# A minibinder for an IS200/IS605 family transposase

The site on this bacterial IS200/IS605 family transposase posed a mixed chemical problem. A β-strand offered backbone groups for hydrogen bonding, neighbouring helices presented aliphatic and aromatic side chains, and charged residues lay around them. A partner had to cover the nonpolar surface while satisfying the polar groups it buried.

Target sequence: MEYTSKNHSKFLLMAHLIFVCKYRKPLLVALGNDVKSLISSIAKKYSFKIIEMEVDKDHIHLLLSYEPKMSILEVVRLLKQITTYHLWKERTFWSDGYFACSVGNASKEIIQAYIQNQG

Starting binder, 84 residues: DDDELDELEKRLFDLYEEMAKKYGEKNGQGIGIFFEPKDNKVQIYVPDSLSKASRKDIEDRFAEILKDIDNGTVKIIPVKSSSQ

Computed backbone of the complex, before any changes:
Amino acid sequence: MEYTSKNHSKFLLMAHLIFVCKYRKPLLVALGNDVKSLISSIAKKYSFKIIEMEVDKDHIHLLLSYEPKMSILEVVRLLKQITTYHLWKERTFWSDGYFACSVGNASKEIIQAYIQNQG
Amino acid sequence: DDDELDELEKRLFDLYEEMAKKYGEKNGQGIGIFFEPKDNKVQIYVPDSLSKASRKDIEDRFAEILKDIDNGTVKIIPVKSSSQ
């Protein structure tokens, strides 16, 4: 009979993330479904949960949850590295910069402002 | 060096998390961050209901981290909030 380690309550953090295709190329017109499938697979393998995914022609918006022992930077790096490897193989797919936003009532307006500000 | 960039990102995002808790929790609203590593550029998106004093506090705290970084910049971008 076993007893497992005590004391761990699972806390999940939530964040909005936006990745933009390098040079704002409209790569997700053709590859959007492939990107969504790949991100879902990554989330299952690394034990974080994609709550929402929306693609436009040149960017993807994610709402996700993850455990606090991962930083948001680790999630971002994991998602960008693996998707780039499988979609583009050895070329950059996403812009180097990225956007994150905490969850709140005005998050939609802030996300829209970021998207408009990047052109 | 990549290790220096990693340390910068950690400091920026640790501060972002602190500011989002302090000012986002207070206003019940999200706060956004954009970081462009190539230019060491930081943009902090805040609701326009956040006071100018609070915006200045955020700006000063990020500027302190970026002061030692060549070409490091921070800009506070107020965003119209349709509620609250």

The starting binder paired its first strand with the target's Tyr98 and Ala100. Its first helix lay against the target's Leu73 and Arg77, and its second and third strands met the target helix bearing Ile110 and Ala113. Each candidate was compared with the baseline, the best design up to that point. All structures and outcomes here were computed, and none was measured in an assay.

Candidate 1. Tyr16→Asn replaced a residue in the binder's first helix that hydrogen-bonded to the backbone of the target's Ser102. The change amounted to a downgrade in predicted binding, and the baseline stood. No reliable pose emerged. Asparagine was probably too short and polar to fill the space left by the ring.

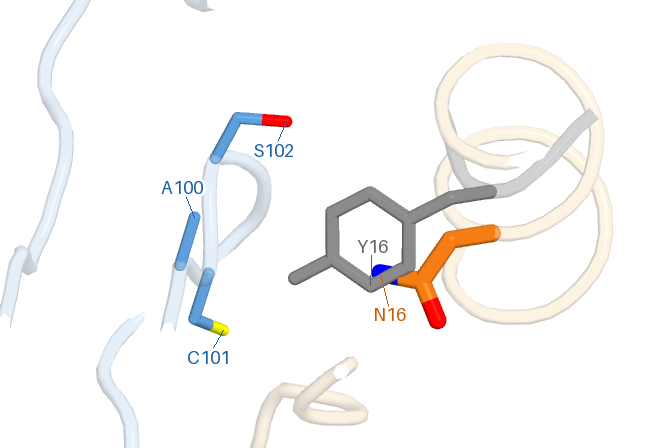
Tyr16→Asn near Ala100, Cys101 and Ser102, with the old side chain in gray, the new one in orange and target residues in blue. Each close-up shows one of several predicted models, with close polar atoms joined by dashes; the text counts only contacts that most of the models share.

Candidate 2. Lys38→Ser/Tyr45→Phe/Pro47→Asp altered a binder loop and the second strand. Lys38 had formed a salt bridge with the target's Asp96 while lying near its like-charged Lys22. Tyr45 had rested on the target's Phe99, Ile110, Ala113 and Tyr114 and hydrogen-bonded to Asn117, and Pro47 had grazed Ile110. Compared with the baseline, this binder gained predicted affinity, and all three changes were carried forward. Ser38 made no lasting contact, Phe45 kept the packing without the hydrogen bond, and Asp47 met the target's Ala106. The binder's Phe13 and Tyr16 also reached the target's Ile72. Relief of charge repulsion or a less polar ring may have helped, but neither was tested alone.

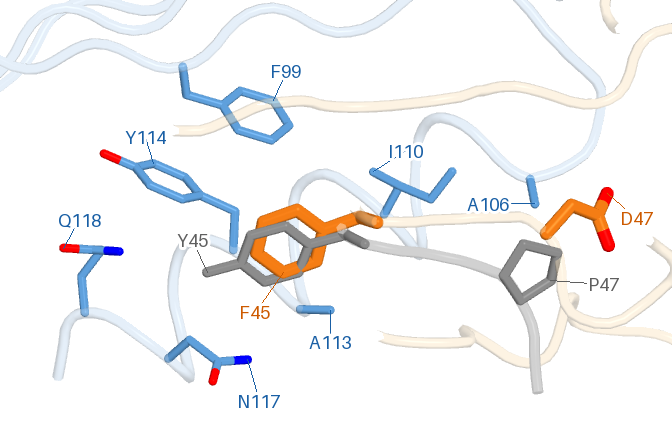
Tyr45→Phe and Pro47→Asp with the target's Phe99, Ala106, Ile110, Ala113, Tyr114 and Asn117.

Candidate 3. Phe35→His changed a residue of the binder's first strand that only brushed the target's Gly97 and Tyr98. Here the change lowered predicted binding and was discarded. Histidine made the same faint contacts, while the binder's Glu9 lost its salt bridge to the target's Arg77. The local contacts did not explain the result; a more polar ring may have supported the binder's fold less well.

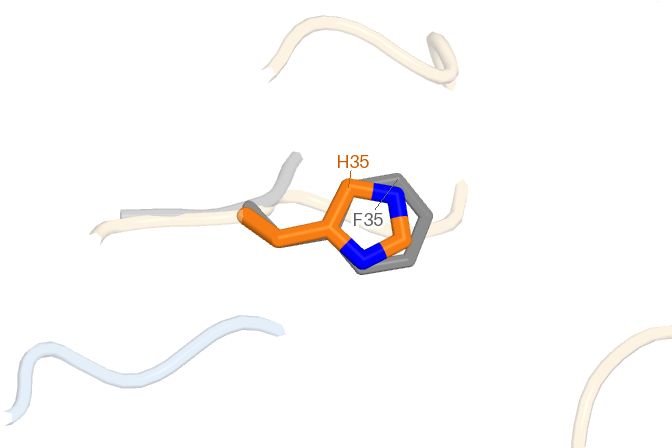
Phe35→His, with no target residue near enough to be drawn.

Candidate 4. Ile33→Glu put a charge in the binder's first strand, where isoleucine had both covered the target's Ala100 and paired with its backbone. This variant was predicted to bind less tightly than the baseline and was set aside. Glutamate preserved the backbone pairing and added a hydrogen bond and packing with the target's Tyr98. However, it no longer covered Ala100, and the binder's Tyr16 and Glu17 lost contacts with the target's Ile72. The new hydrogen bond probably could not repay the cost of a carboxylate in nonpolar surroundings.

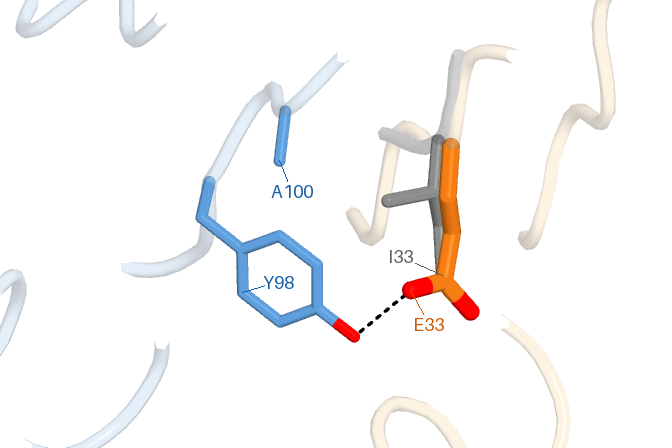
Ile33→Glu beside the target's Tyr98 and Ala100.

Candidate 5. Gly28→Ser/Ile31→Thr/Phe34→Trp altered the binder's first strand and the loop before it. Gly28 and Ile31 had made backbone hydrogen bonds to the target's Asn105 and Ser102, respectively, and Phe34 had lain against Gly97, Tyr98, Phe99, Tyr114 and Gln118. The variant was a far weaker binder in the prediction and was dropped. Its placement was uncertain. Serine may have restricted the loop, or tryptophan overfilled its space, but the effects could not be separated.

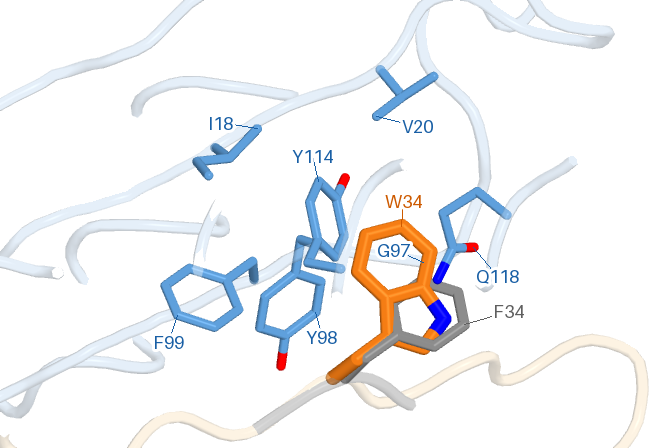
Phe34→Trp among the target's Ile18, Val20, Gly97, Tyr98, Phe99, Tyr114 and Gln118.

Candidate 6. Glu17→Arg/Ile77→Val/Ser81→Val changed the binder's first helix, third strand and final loop. Glu17 had lain against the target's Ser71 and Ile72, hydrogen-bonding to Tyr66 and the Ile72 backbone. Ile77 had skimmed the target's Asn117, and Ser81 had touched Ala106. Together the changes were a large downgrade in predicted binding and were not kept. No dependable complex was modelled. Arginine's inability to accept hydrogen bonds as glutamate does was one plausible cause.

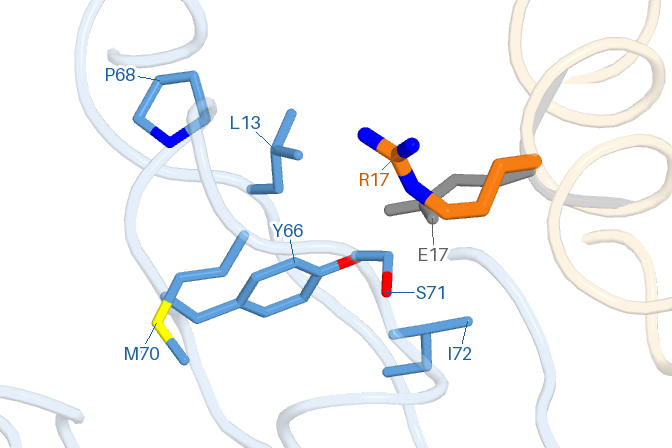
Glu17→Arg, laid onto the baseline's pose, near the target's Tyr66, Ser71 and Ile72.

Candidate 7. Phe13→Pro/Ile33→Arg/Phe35→Tyr replaced three nonpolar binder residues. Phe13, in the first helix, had contacted the target's Ile72 and Tyr98, while Ile33 had covered Ala100 and Phe35 had grazed Gly97 and Tyr98. Relative to the baseline, the binder suffered a large loss of predicted affinity and was discarded. Its pose remained unresolved. Proline could have disrupted the helix, and arginine could have brought charge against a nonpolar patch.

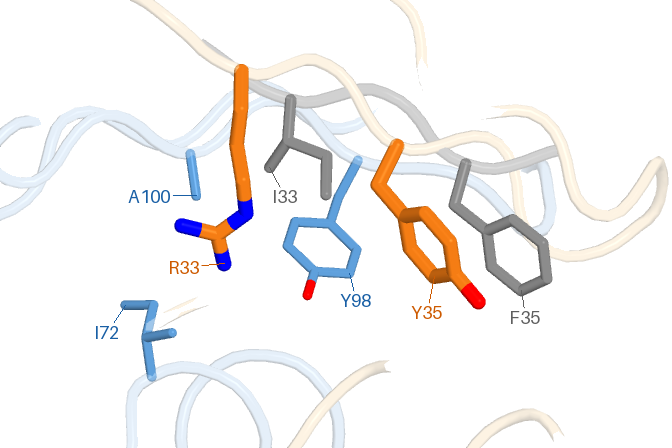
Ile33→Arg and Phe35→Tyr with the target's Ile72, Tyr98 and Ala100.

Candidate 8. Tyr16→Phe removed the hydroxyl from a ring in the binder's first helix. In the baseline, tyrosine had touched the target's Ile72, Ala100 and Cys101 and hydrogen-bonded to the backbone of Cys101 and Ser102. Here the change greatly raised predicted binding, and it entered the baseline. Phenylalanine stayed against Ala100 and Cys101 without those bonds. The binder's Gly30 gained a backbone bond to the target's Asn105, and its Glu9 bonded to the target's Tyr98. Taken with the asparagine result, this suggested that the ring was the useful part, and that the hydroxyl cost more to bury than its bonds returned.

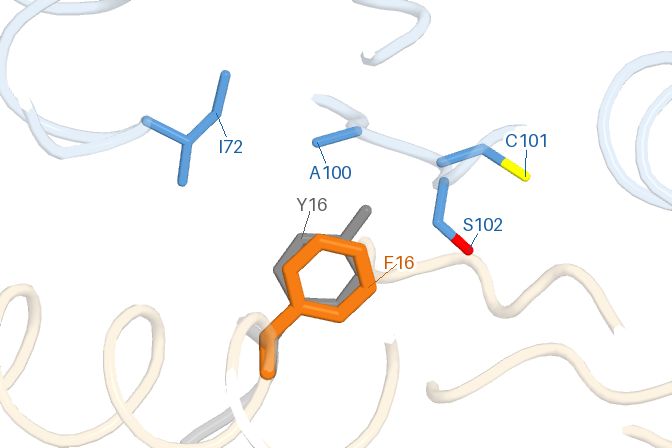
Tyr16→Phe beside the target's Ile72, Ala100, Cys101 and Ser102.

Candidate 9. Glu17→Lys/Glu36→Asp/Asp47→Pro changed three acidic binder residues. Glu17 had engaged the target's Tyr66, Ser71 and Ile72. Glu36, in the first strand, had bonded to the target's Gly97 backbone near the like-charged Asp96, and Asp47 had touched Ala106. The variant was predicted to bind much less tightly, so the baseline remained. No trustworthy pose was found. Charge reversal at position 17 was again a suspect, although shortening Glu36 might also have mattered.

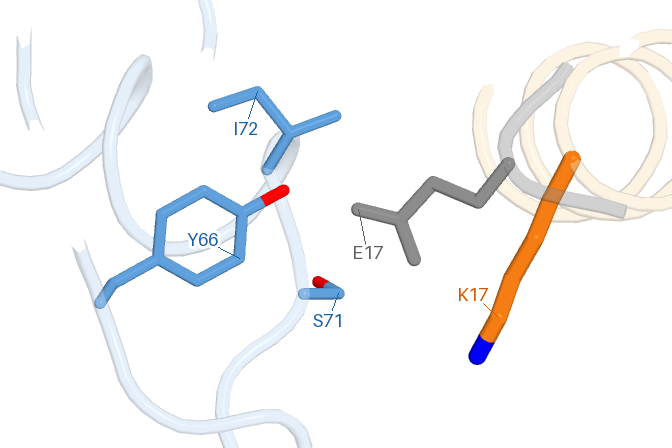
Glu17→Lys near the target's Tyr66, Ser71 and Ile72.

Candidate 10. Ser81→Leu enlarged a residue in the binder's final loop that lightly touched the target's Ala106 and Glu109. This variant was a much weaker predicted binder than the baseline and was not retained. Leucine packed against both residues, but the binder's Gly30 lost its bond to the target's Asn105, and the binder's Asp47 left Ala106. The added bulk probably displaced neighbouring contacts worth more than its own.

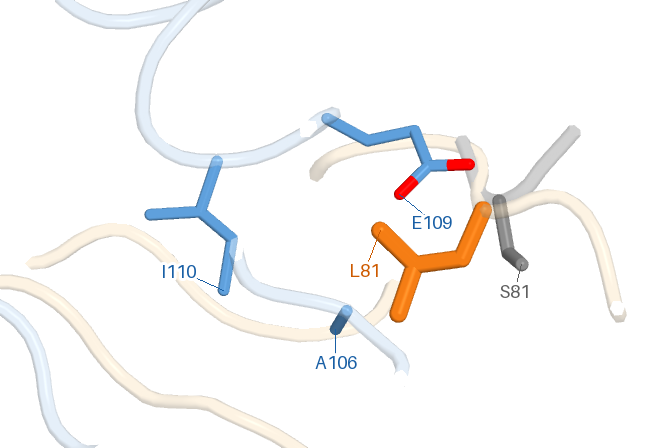
Ser81→Leu beside the target's Ala106, Glu109 and Ile110.

Candidate 11. Gly32→Leu/Ile33→Val/Glu36→Phe remodelled the binder's first strand. Gly32 had just reached the target's Phe99, Ala100, Cys101 and Ile110, Ile33 had paired with Ala100, and Glu36 had bonded to Gly97. The combination was a severe downgrade in predicted binding and was dropped. The binder could not be placed with confidence. Leucine may have found no room where glycine had let the strands approach closely, though it was not tested alone.

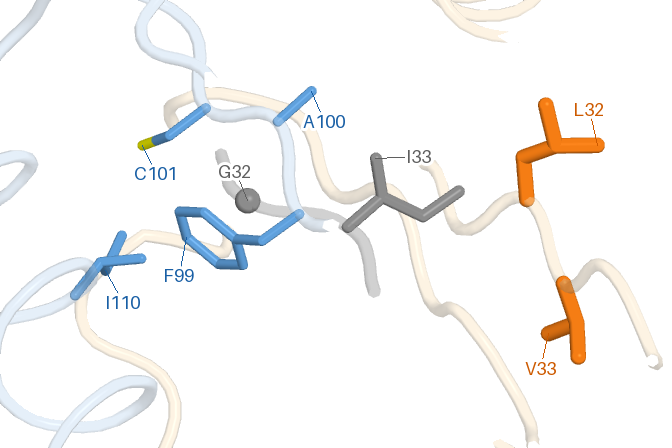
Gly32→Leu and Ile33→Val, laid onto the baseline's pose, with the target's Phe99, Ala100, Cys101 and Ile110.

Candidate 12. Glu17→Thr/Ile33→Leu/Gln43→Tyr altered three separate contacts. The binder's Glu17 had bonded to the target's Tyr66 and Ile72, Ile33 had covered Ala100, and Gln43, in the second strand, had bonded to Gln118. Against the baseline, predicted affinity fell sharply, and the changes were discarded. Thr17 and Tyr43 found no stable partners, and Leu33 kept only the backbone pairing. Lost hydrogen bonds and poorer packing probably both contributed.

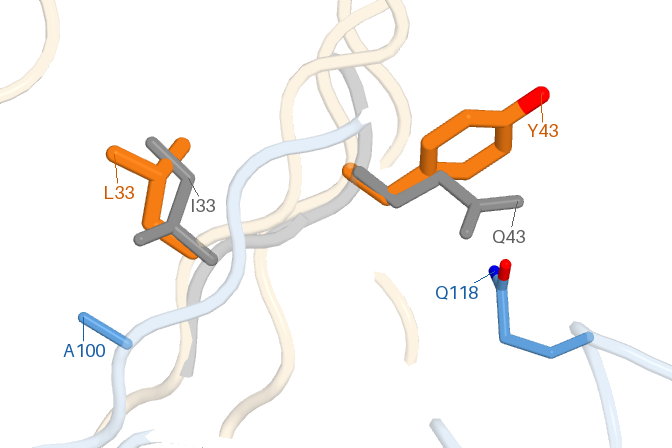
Ile33→Leu and Gln43→Tyr with the target's Ala100 and Gln118.

Candidate 13. Asn40→Tyr/Asp47→Pro/Ile69→Val restored the binder's original proline where aspartate had touched the target's Ala106. Asn40, in the second strand, and Ile69, in a loop, had made no persistent target contact. Here the changes raised predicted binding and became the baseline. Pro47 also lay on Ala106, while Tyr40 and Val69 stayed clear of the target. The binder's Asp6 and Ser38 gained hydrogen bonds to the target's Arg77 and Asp96, respectively, although its Phe16 moved off the target's Ala100 and Cys101. The contacts gave no clear cause. Proline's presence here did suggest that aspartate had been dispensable in candidate 2, and that the other changes had been the problem in candidate 9.

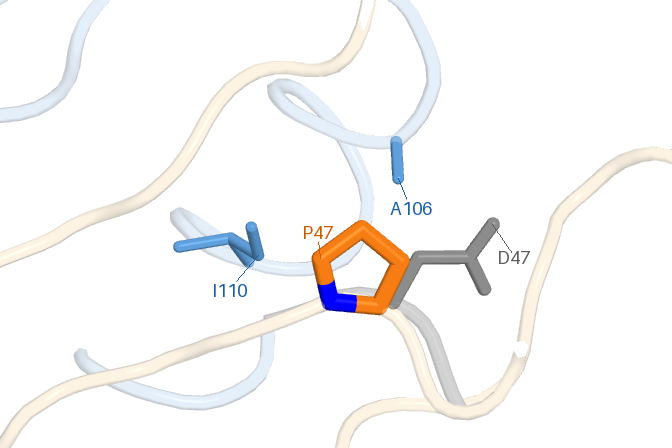
Asp47→Pro near the target's Ala106 and Ile110.

Candidate 14. Glu17→Asn/Gly30→Arg/Phe34→Ala affected the binder's first helix, first strand and the loop between them. Glu17 had engaged the target's Ser71 and Ile72, Gly30 had paired with the Asn105 backbone, and Phe34 had rested on Gly97, Tyr98 and Tyr114. The variant was expected to bind far less tightly and was set aside. No convincing pose appeared. Arginine may have crowded the loop, and alanine probably left a gap where the ring had been.

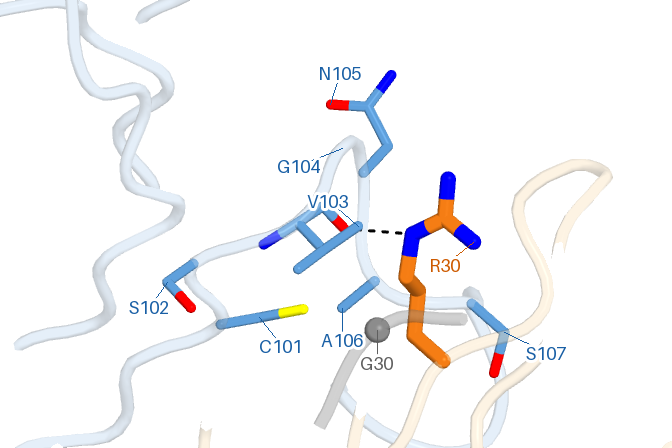
Gly30→Arg beside the target's segment from Cys101 to Ser107.

Candidate 15. Phe16→Pro/Glu17→Phe/Phe45→Trp replaced the binder's adjacent helix residues on the target's Ile72, along with the ring lying on its Phe99, Ile110, Ala113 and Tyr114. The variant was a far weaker binder by prediction and was not kept. Pro16 lost steady contact, and Phe17 lay instead against the target's Ala15, Cys101 and Ser102. Trp45 exchanged the target's Ile110 for Asn117. The pattern suggested a displaced helix, perhaps bent by proline.

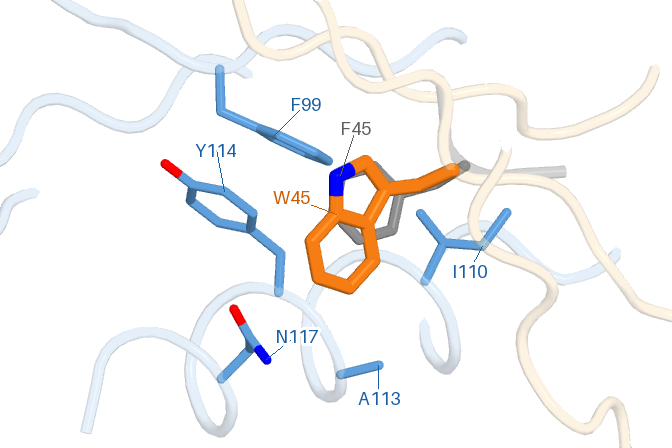
Phe45→Trp among the target's Phe99, Ile110, Ala113, Tyr114 and Asn117.

Candidate 16. Ile33→Lys placed a positive charge on the binder strand residue that covered and paired with the target's Ala100. It represented a large downgrade in predicted binding, leaving the baseline in place. No reliable pose was obtained. Since glutamate had also lowered predicted binding, the position appeared to disfavor charge of either sign.

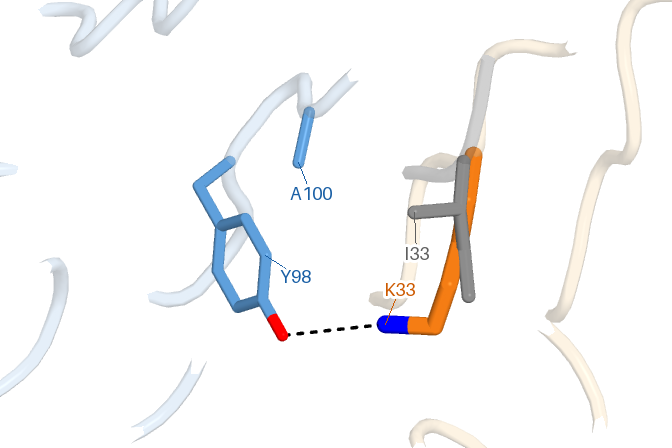
Ile33→Lys beside the target's Tyr98 and Ala100.

Candidate 17. Phe16→His/Glu17→Asp/Gly28→Lys changed the binder's helix pair on the target's Ile72 and a loop glycine bonded to its Asn105. Compared with the baseline, the binder showed a steep loss of predicted affinity and was discarded. His16 touched the target's Cys101 and Ser102, Asp17 bonded to Ser102, and Lys28 only grazed Asn105. The binder's Gly30 and Ile31 lost their backbone bonds. Both helix and loop seemed to have slipped, with no single change identifiable as the cause.

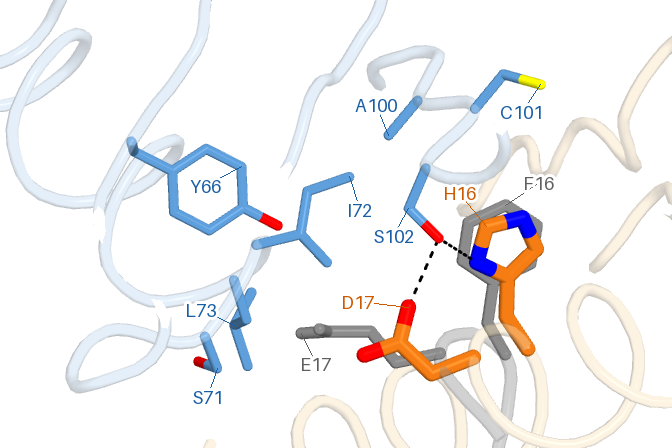
Phe16→His and Glu17→Asp with the target's Tyr66, Ser71, Ile72, Leu73, Ala100, Cys101 and Ser102.

The best design was candidate 13, which differed from the start by Tyr16→Phe/Lys38→Ser/Asn40→Tyr/Tyr45→Phe/Ile69→Val. Its interface was modelled with confidence, and its predicted binding was far stronger than that of the starting binder.

Final sequence: DDDELDELEKRLFDLFEEMAKKYGEKNGQGIGIFFEPSDYKVQIFVPDSLSKASRKDIEDRFAEILKDVDNGTVKIIPVKSSSQ

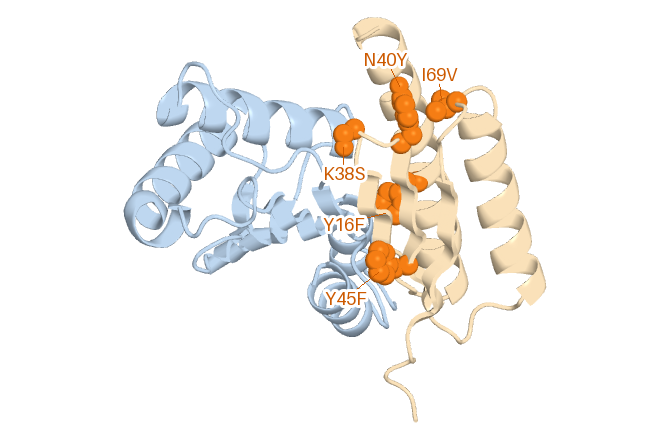
The final complex, with the target in pale blue, the binder in pale orange and side chains that differ from the start as orange spheres.

The predictions favored a binder that paired its backbone with the target's Tyr98, Ala100, Ser102 and Asn105 and surrounded this seam with nonpolar side chains. Single changes gave the clearest evidence, favoring phenylalanine at binder positions 16 and 35, isoleucine over a charged residue at 33, and serine over leucine at 81. The binder's Phe13 covered the target's Ile72, Leu73 and Tyr98, while its Phe34, Phe45 and Val79 met the target helix running from Glu109 to Tyr114. Its Asp6 and Glu9 supplied negative charge for the target's Arg77.

Combined changes pointed more tentatively to keeping the binder's Glu17 at the target's Ile72 backbone and its glycines at 28, 30 and 32. They also argued against proline in the first helix and tryptophan at 34 or 45. Above all, the predictions disfavored polar groups within the nonpolar contacts and added bulk beside the backbone pairing, even when these made new contacts of their own.